# Minibinder replacements against a Corynebacterium HTH gntR-type domain-containing protein

Target sequence: MRSTEVTSDIRRAIASGRFTPGEKLNELALAKQLEVSRNTLRESFATLCAQGLLERIPNRGVFIASPTLEEARDFYTARAHVETAALMWGEHLDVAELEGYVSQAERCLRIGDDFGVATESQNFHRAVVRASGSEQLDEAMDEILAKMRLSIIVISKTKVDEFQAPYVSEYRRIVDLLEKGDRAAAAELLRDTLIRTRDCLDESYTSDFQLRA

Starting binder: SLEEVKRRVESVLREEGVEFEVDERGGDYFFYFSSEGRRILLIVRRAIVYDPDDPDSYPFILSVYMNIFFVLAYFFYEEHAEEVVRRVLELL

Modelled complex:
Amino acid sequence: MRSTEVTSDIRRAIASGRFTPGEKLNELALAKQLEVSRNTLRESFATLCAQGLLERIPNRGVFIASPTLEEARDFYTARAHVETAALMWGEHLDVAELEGYVSQAERCLRIGDDFGVATESQNFHRAVVRASGSEQLDEAMDEILAKMRLSIIVISKTKVDEFQAPYVSEYRRIVDLLEKGDRAAAAELLRDTLIRTRDCLDESYTSDFQLRA
Amino acid sequence: SLEEVKRRVESVLREEGVEFEVDERGGDYFFYFSSEGRRILLIVRRAIVYDPDDPDSYPFILSVYMNIFFVLAYFFYEEHAEEVVRRVLELL
Repeated sequence: MRSTEVTSDIRRAIASGRFTPGEKLNELALAKQLEVSRNTLRESFATLCAQGLLERIPNRGVFIASPTLEEARDFYTARAHVETAALMWGEHLDVAELEGYVSQAERCLRIGDDFGVATESQNFHRAVVRASGSEQLDEAMDEILAKMRLSIIVISKTKVDEFQAPYVSEYRRIVDLLEKGDRAAAAELLRDTLIRTRDCLDESYTSDFQLRA
Repeated sequence: SLEEVKRRVESVLREEGVEFEVDERGGDYFFYFSSEGRRILLIVRRAIVYDPDDPDSYPFILSVYMNIFFVLAYFFYEEHAEEVVRRVLELL
């Protein structure tokens, strides 16, 4: 297996919630678990470190990284540009696929499954970018979504009661507009949703990530 | 064991009067409850790789989601599970 394939697989696992910021990765054990050579995994770790998904700490090893608040805000800015363009002009838009992710998110919301809502939300946004038909944008989106899964952030206290995440109702409205053929209105609503989220982010609670006996 | 960690988490939630649902997904435990109008999800799992000879390696992880945002993570030993949950509840 090539290191680029291993790198992609690890990014997808991060995006799906398989790893936690601050978690230490044992290179030998993970290489054995993934059935790849240590050299292949080391190359992938170097790439993931350069992408900000892993952090190498001298004399301590490799850890899952966590984006800063400023980086998390920047991810929403980047997504607003890329997702809006893809939704507006993407030649491969699949409205039925998007509707399917919204339906799954609505089901998860009804049963209180916020993890499932987050997962289906990622699927929705990834499918929006996929409408562009660009492998380069798909790769960039995968990287952004993995980093966002690792972001430790909260919604500002002044907006928490009015800001009900997840945005399932907004996604439903976007799909309704797409079904009516109004891509411009759908793209504008998506952009506004992403920018509003960016502007509502704040630093999370201070915590001691590690407890010893 | 993860089962003992689960029981300790449940014990603290009950002691604090929290009404919660628990579900098992892929060997991990998901705890759902509400606090002051916010939906809270605690995910309790084993670390992917645990090395007891490594001071930076911890066997258990608790992740906290609030309205789908990832807000906290703790790495801990079984004997500290109750303390971790209490710290989380104090912060929420």

Every structure and binding effect described here is predicted by computation, not measured.

## Trial 1: p.Tyr58His + p.Arg87His

In the starting design, the initial reference, binder loop residue Tyr58 rests against target Arg212, while helix residue Arg87 grazes target Leu211. Computed binding is essentially unchanged, so the reference stays. Each histidine keeps its predecessor's contact, suggesting that a smaller ring can serve at position 58.

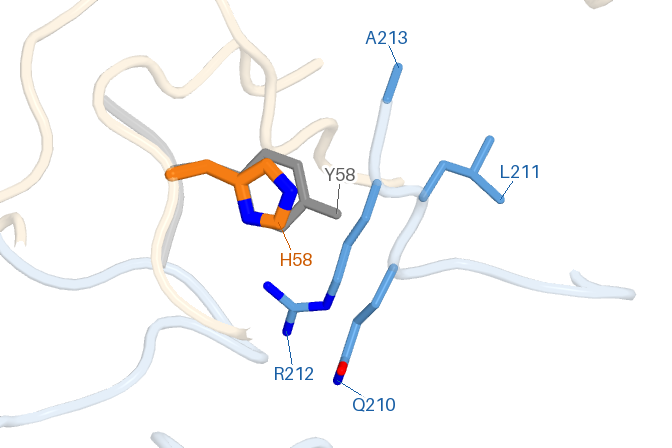
Binder p.Tyr58His beside target Gln210 through Ala213, with the old side chain gray, the new one orange and target residues blue. Only one of the repeated predictions is pictured each time, with dashes for its possible hydrogen bonds; the text goes by what most predictions agree on, which may be fewer bonds.

## Trial 2: p.Ser35Tyr + p.His80Asn

Binder Ser35, in strand 2, has no lasting contact with the target; His80, in helix 2, lies against target Ala213. Computed binding goes up, and this design becomes the reference. Asn80 keeps the packing and adds a hydrogen bond to the backbone of target Ala213, a natural role for an amide. Tyr35 finds no steady partner. The new bond is a plausible cause, though neither replacement is tested alone.

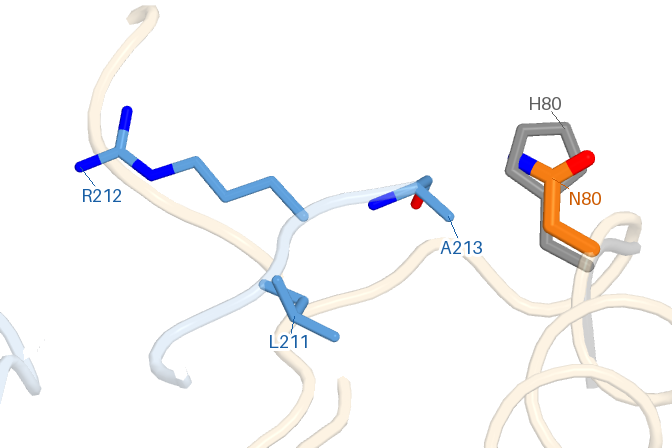
Binder p.His80Asn with target Leu211, Arg212 and Ala213.

## Trial 3: p.Leu72Ala + p.Tyr74Phe

Both positions lie in binder strand 5, where Leu72 meets target Phe209 and Tyr74 covers target Leu211, Arg212 and Ala213. Computed binding holds about level, and the pair is not kept. Ala72 still touches target Phe209, which binder Leu91 now also reaches, while Phe74 retains only target Leu211. The tyrosine hydroxyl and the full leucine side chain appear dispensable in this combination.

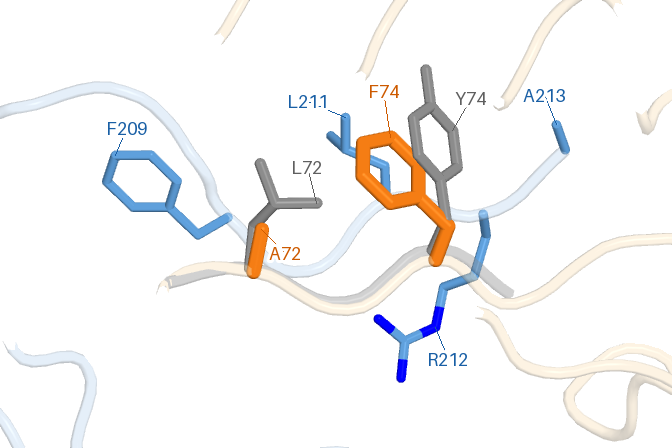
Binder p.Leu72Ala + p.Tyr74Phe with target Phe209, Leu211, Arg212 and Ala213.

## Trial 4: p.Arg38Leu

Arg38, in binder strand 3, only brushes target Val160. With leucine here, computed binding goes down, and the reference stands. Leu38 makes the same faint contact, so the added hydrophobicity buys no evident packing. Arginine's charge or reach may matter, but the local contacts do not explain the loss.

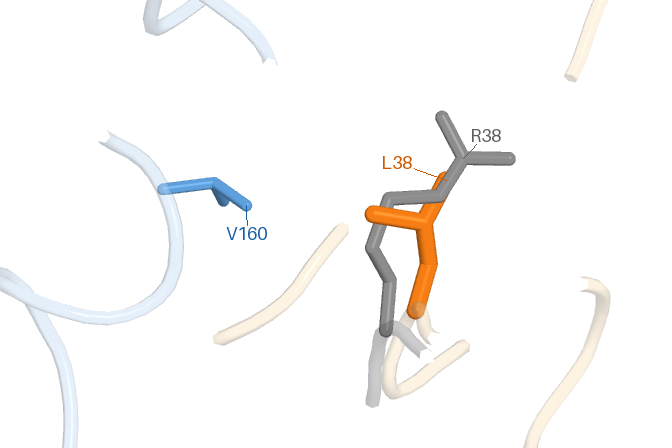
Binder p.Arg38Leu near target Val160.

## Trial 5: p.Val71Ala + p.Phe75Ala

In binder strand 5, Val71 packs against target Val154. Phe75 lies against target Gly22, Glu23 and Arg212, and its backbone pairs with target Leu211 and Ala213. Computed binding goes down sharply, and both replacements are dropped.

Ala71 merely skims target Ile152 and Ile153. Ala75 touches target Leu211 but loses Gly22 and Glu23, and its backbone pairing shifts to target Arg212. The ring probably bridges the target's early loop and terminal strand, although its share of the loss is not isolated.

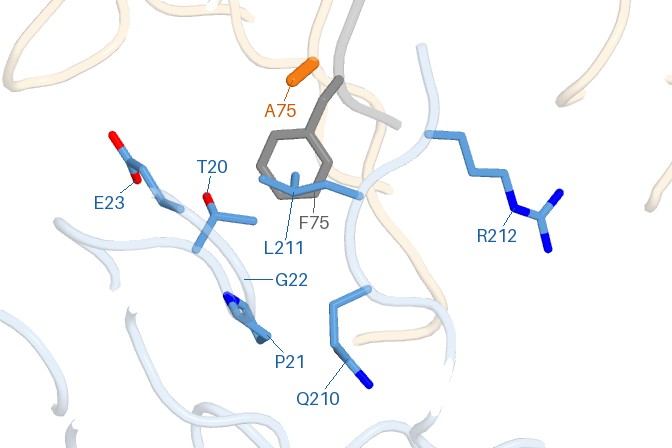
Binder p.Phe75Ala with target Thr20 through Glu23 and Gln210 through Arg212.

## Trial 6: p.Tyr74Arg

Binder Tyr74 lies along target Leu211, Arg212 and Ala213. The replacement sends computed binding down and is discarded. Arg74 only grazes target Phe209, and backbone hydrogen bonds vanish from binder Ala73 to target Phe209 and Leu211, and from binder Phe75 to target Leu211. Since phenylalanine is tolerated in trial 3, an aromatic ring seems to support this strand pairing better than a flexible, charged chain.

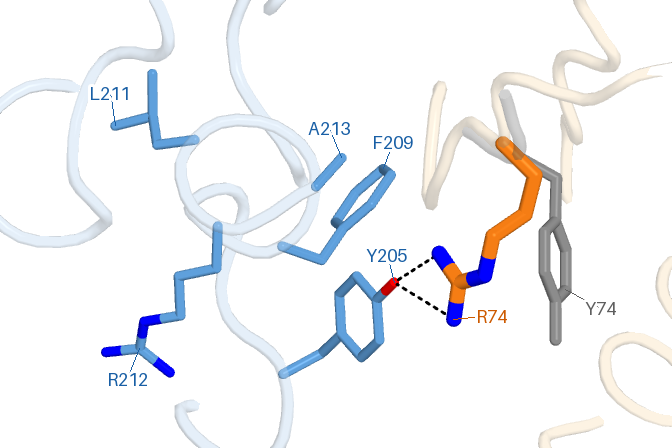
Binder p.Tyr74Arg with target Tyr205, Phe209 and Leu211 through Ala213.

## Trial 7: p.Leu41Arg + p.Tyr58His

Leu41, in binder strand 3, packs against target Phe115, and binder Tyr58 against target Arg212. Computed binding goes down steeply, leaving the reference in place. His58 keeps its contact, but Arg41 barely reaches target Asp114 and Phe115, and binder Arg25 and Tyr32 lose their hold on target Asp113. Because His58 is tolerated in trial 1, the likelier cause is a charge entering the hydrophobic cluster around target Phe115.

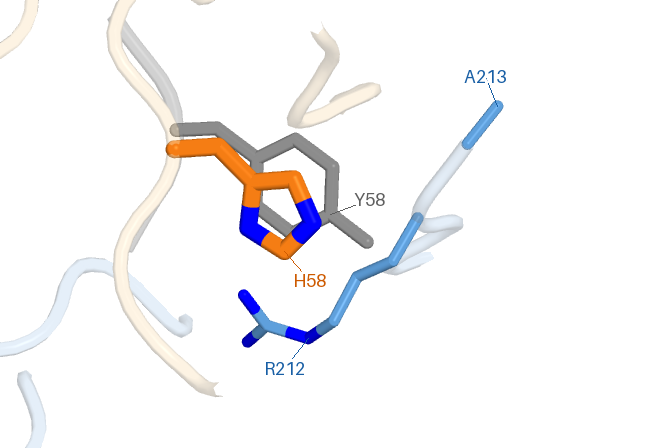
Binder p.Tyr58His beside target Arg212 and Ala213.

## Trial 8: p.Ile48Val + p.Ile68Gly

Binder loop residue Ile48 touches target Phe19 and hydrogen-bonds through its backbone to target Glu23. Ile68, in another loop, contacts target Asp114, Val117 and Pro166. Here computed binding goes up, and both replacements enter the reference.

Val48 preserves the isoleucine's contacts. Gly68 exchanges side-chain packing for a backbone hydrogen bond to target Asp114, and binder Arg38 gains a salt bridge with target Asp161. Glycine's flexibility may let the loop settle more favorably, but the two effects cannot be separated.

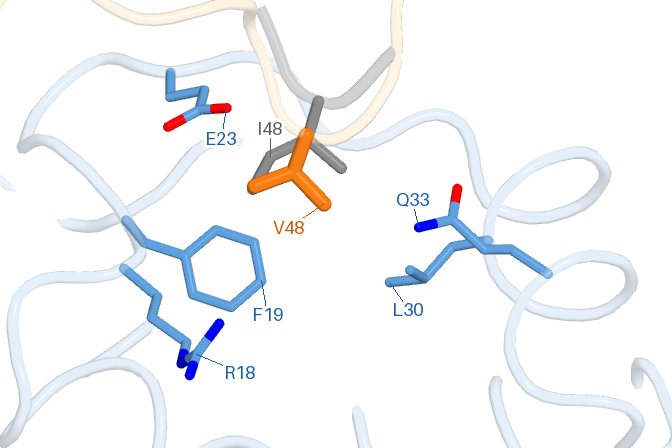
Binder p.Ile48Val among target Arg18, Phe19, Glu23, Leu30 and Gln33.

## Trial 9: p.Arg39Phe + p.Val48His

Arg39, in binder strand 3, forms a salt bridge with target Asp114; binder Val48 contacts target Phe19 and Glu23. A large drop in computed binding follows, and neither is kept. Phe39 hardly touches the aspartate and cannot pair with its charge. His48 adds hydrogen bonds to target Arg18, Glu23 and Gln33, while binder Val49 loses target Leu30. The missing salt bridge may outweigh those additions, though histidine could carry its own cost.

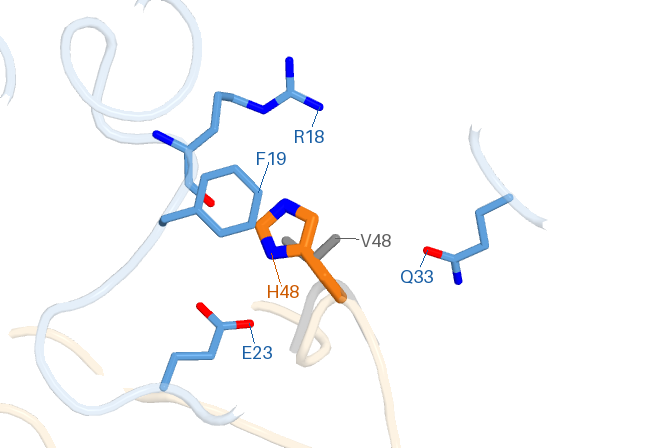
Binder p.Val48His with target Arg18, Phe19, Glu23 and Gln33.

## Trial 10: p.Arg25Tyr + p.Phe30Leu

Binder Arg25, in strand 1, pairs with the charge of target Asp113, and Phe30, in strand 2, leans on target Phe115. Computed binding goes down, so the reference is retained. Both new side chains pack against target Phe115, but the salt bridge disappears, as do the bonds from binder Arg38 to target Asp161 and binder Gly68 to target Asp114. Nonpolar packing seems a poor substitute for these polar links.

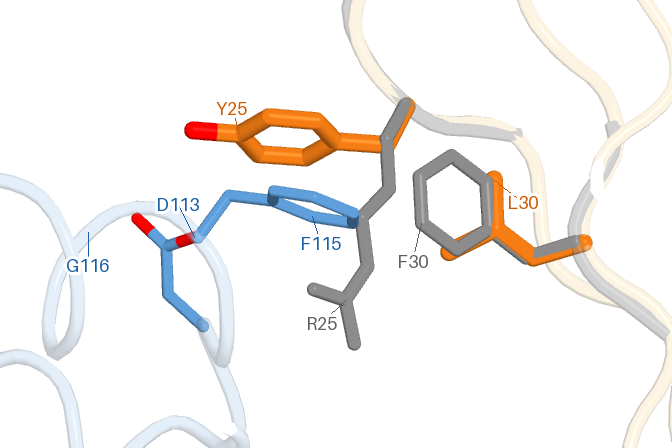
Binder p.Arg25Tyr + p.Phe30Leu near target Asp113, Phe115 and Gly116, with the old binder superimposed on the new pose.

## Trial 11: p.Arg45Lys + p.Val71Ala

Arg45, in binder strand 3, hydrogen-bonds to target Thr20 and the Arg18 backbone and forms a salt bridge with target Glu23. Binder Val71 now lightly touches target Ile152, Ile153 and Phe209. Down goes computed binding, and the pair is set aside.

Lys45 keeps the hydrogen bonds and adds the backbone of target Gly17, but loses Glu23. Ala71 makes only glancing contacts. Arginine's broad guanidinium group may span these partners better than lysine's amine, although Ala71 could also contribute.

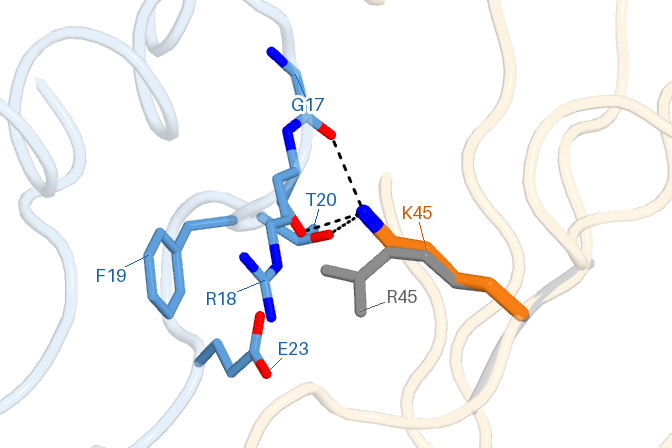
Binder p.Arg45Lys with target Gly17 through Thr20 and Glu23.

## Trial 12: p.Tyr58Asp + p.Ile61Lys

Binder Tyr58 rests on target Arg212, and Ile61, in strand 4, on target Thr20 and Glu23. Computed binding goes down by a wide margin, and the reference stays. The complex cannot be modelled reliably, so no new contacts can be assigned. Although each new charge is opposite to a nearby target charge, losing a ring and a hydrophobic side chain may cost more than ion pairing could return.

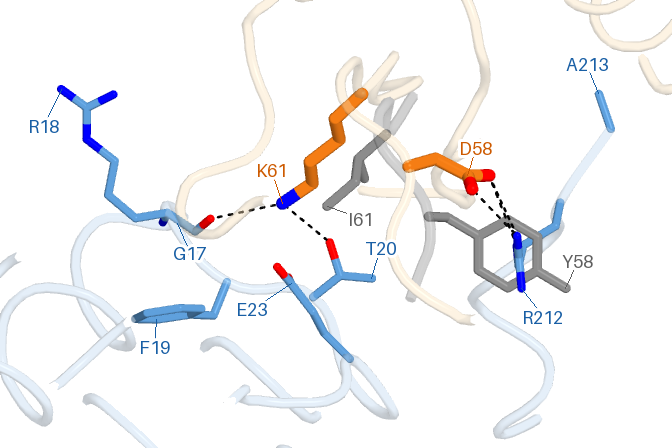
Binder p.Tyr58Asp + p.Ile61Lys with target Gly17 through Thr20, Glu23, Arg212 and Ala213.

## Trial 13: p.Arg39Phe + p.Ala73Met

Binder Arg39 supplies the salt bridge to target Asp114, while Ala73, in strand 5, pairs its backbone with target Phe209 and Leu211. The result is a steep fall in computed binding, and neither replacement is carried forward.

Phe39 has no lasting partner. Met73 keeps the pairing and reaches target Thr20, Pro21 and Gln210, but binder Arg45 loses its salt bridge to target Glu23. Phe39 is the common suspect with trial 9, though methionine may also crowd the interface.

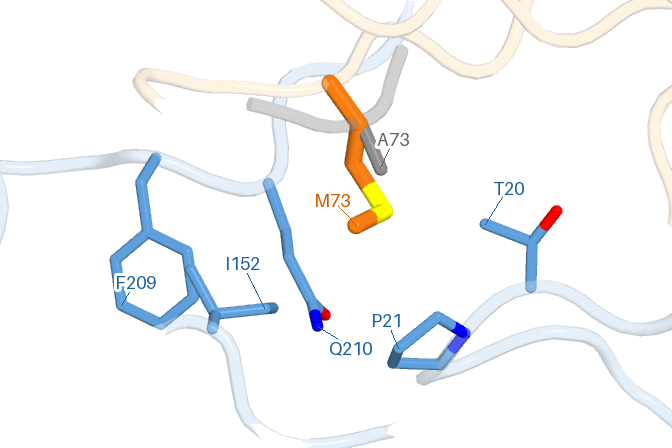
Binder p.Ala73Met with target Thr20, Pro21, Ile152, Phe209 and Gln210.

## Trial 14: p.Leu72Val

Binder Leu72 sits against target Phe209 and Leu211. With valine, computed binding goes down sharply, so leucine stays. Val72 touches the same residues, leaving the loss unexplained by contacts. Alanine is tolerated alongside Phe74 in an earlier reference, which suggests that branching next to the backbone matters more than reduced size.

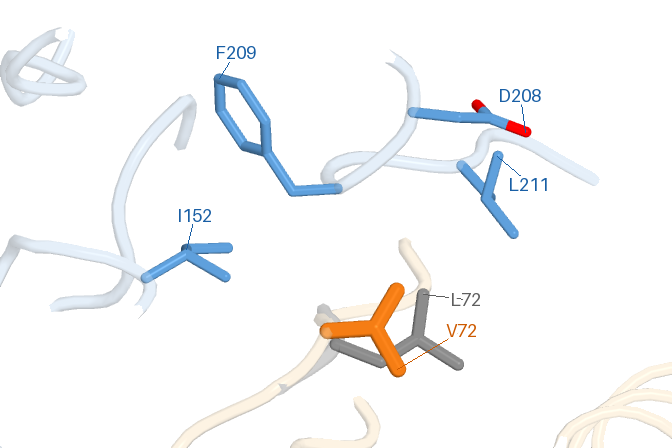
Binder p.Leu72Val with target Ile152, Asp208, Phe209 and Leu211.

## Trial 15: p.Arg38His + p.Val71Ala

Binder Arg38 now packs against target Val160 and forms a salt bridge with target Asp161; binder Val71 skims target Ile152, Ile153 and Phe209. Computed binding goes down, and the reference holds. His38 loses the bridge and scarcely reaches Val160, while Ala71 remains in faint contact. As in trial 4, a shorter, largely uncharged residue may suit position 38 less well, but Ala71 clouds the attribution.

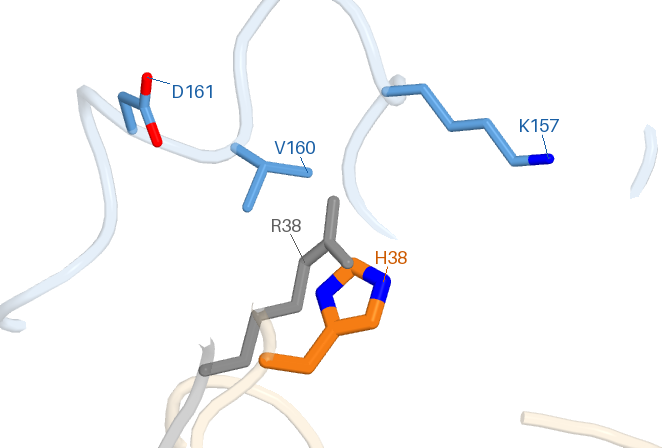
Binder p.Arg38His near target Lys157, Val160 and Asp161.

## Trial 16: p.Phe70Leu

Phe70, in binder strand 5, packs against target Pro21 and Ile152 and pairs its backbone with target Ile153. Computed binding goes up, making this design the reference.

Leu70 retains all these contacts. Elsewhere, binder Tyr65 gains packing against target Asp114 and Phe115, and binder Arg39 hydrogen-bonds to the backbone of target Leu109, while binder Arg38 loses its bridge to target Asp161. The smaller side chain may fit more easily and let the binder settle against that distant patch.

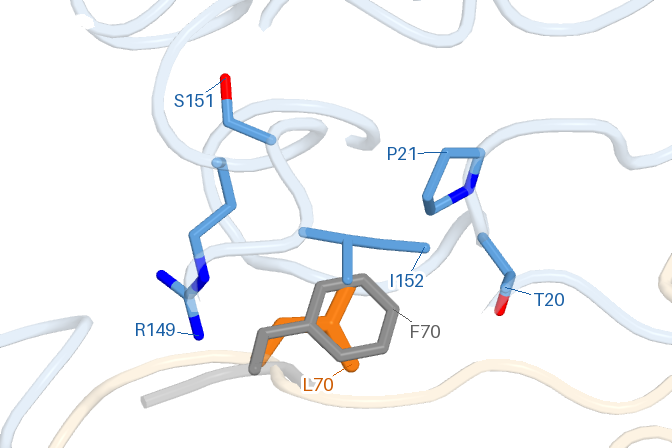
Binder p.Phe70Leu with target Thr20, Pro21, Arg149, Ser151 and Ile152.

## The resulting design

The best design carries p.Ser35Tyr + p.Ile48Val + p.Ile68Gly + p.Phe70Leu + p.His80Asn. Its computed binding is far above that of the start, and its interface is predicted with confidence.

Final binder: SLEEVKRRVESVLREEGVEFEVDERGGDYFFYFSYEGRRILLIVRRAVVYDPDDPDSYPFILSVYMNGFLVLAYFFYEENAEEVVRRVLELL

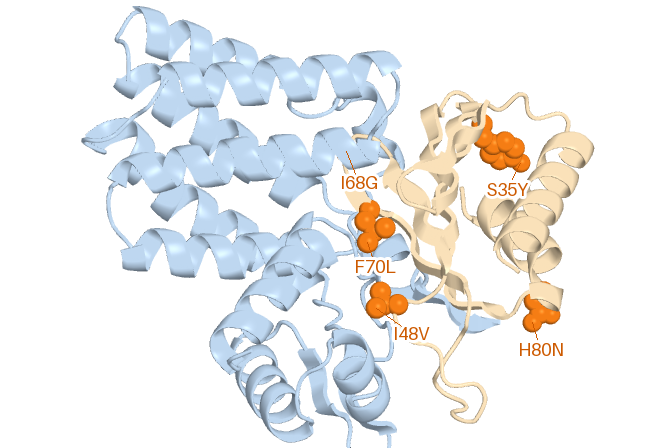
The whole final complex, with the target pale blue, the binder pale orange and side chains that differ from the start as orange spheres.

## What this target wants from a binder

The predictions favor a binder strand that pairs with target Ile153 through position 70 and with target Phe209, Leu211 and Ala213 through positions 73, 75 and 77. Along it, they prefer leucine to phenylalanine at 70 and to valine at 72, and favor aromatic rings at 74 and probably 75. Binder Asn80 adds a hydrogen bond to the target's end.

Around target Asp113, Asp114 and Phe115, the models favor hydrophobic binder residues at 30 and 41, flanked by arginines at 25 and 39, with glycine at 68. Target Arg18 through Glu23 appears best served by binder Arg45, compact Val48 and nonpolar Ile61. These preferences rest on paired replacements and are less certain individually.

The predictions argue against charges at packing positions 41, 58, 61 and 74, and against trading away the arginines at 25, 38, 39 and 45. Ala71 appears only in designs whose computed binding goes down, though never alone. Extra contacts from bulkier residues, such as His48 or Met73, do not by themselves signal better predicted binding.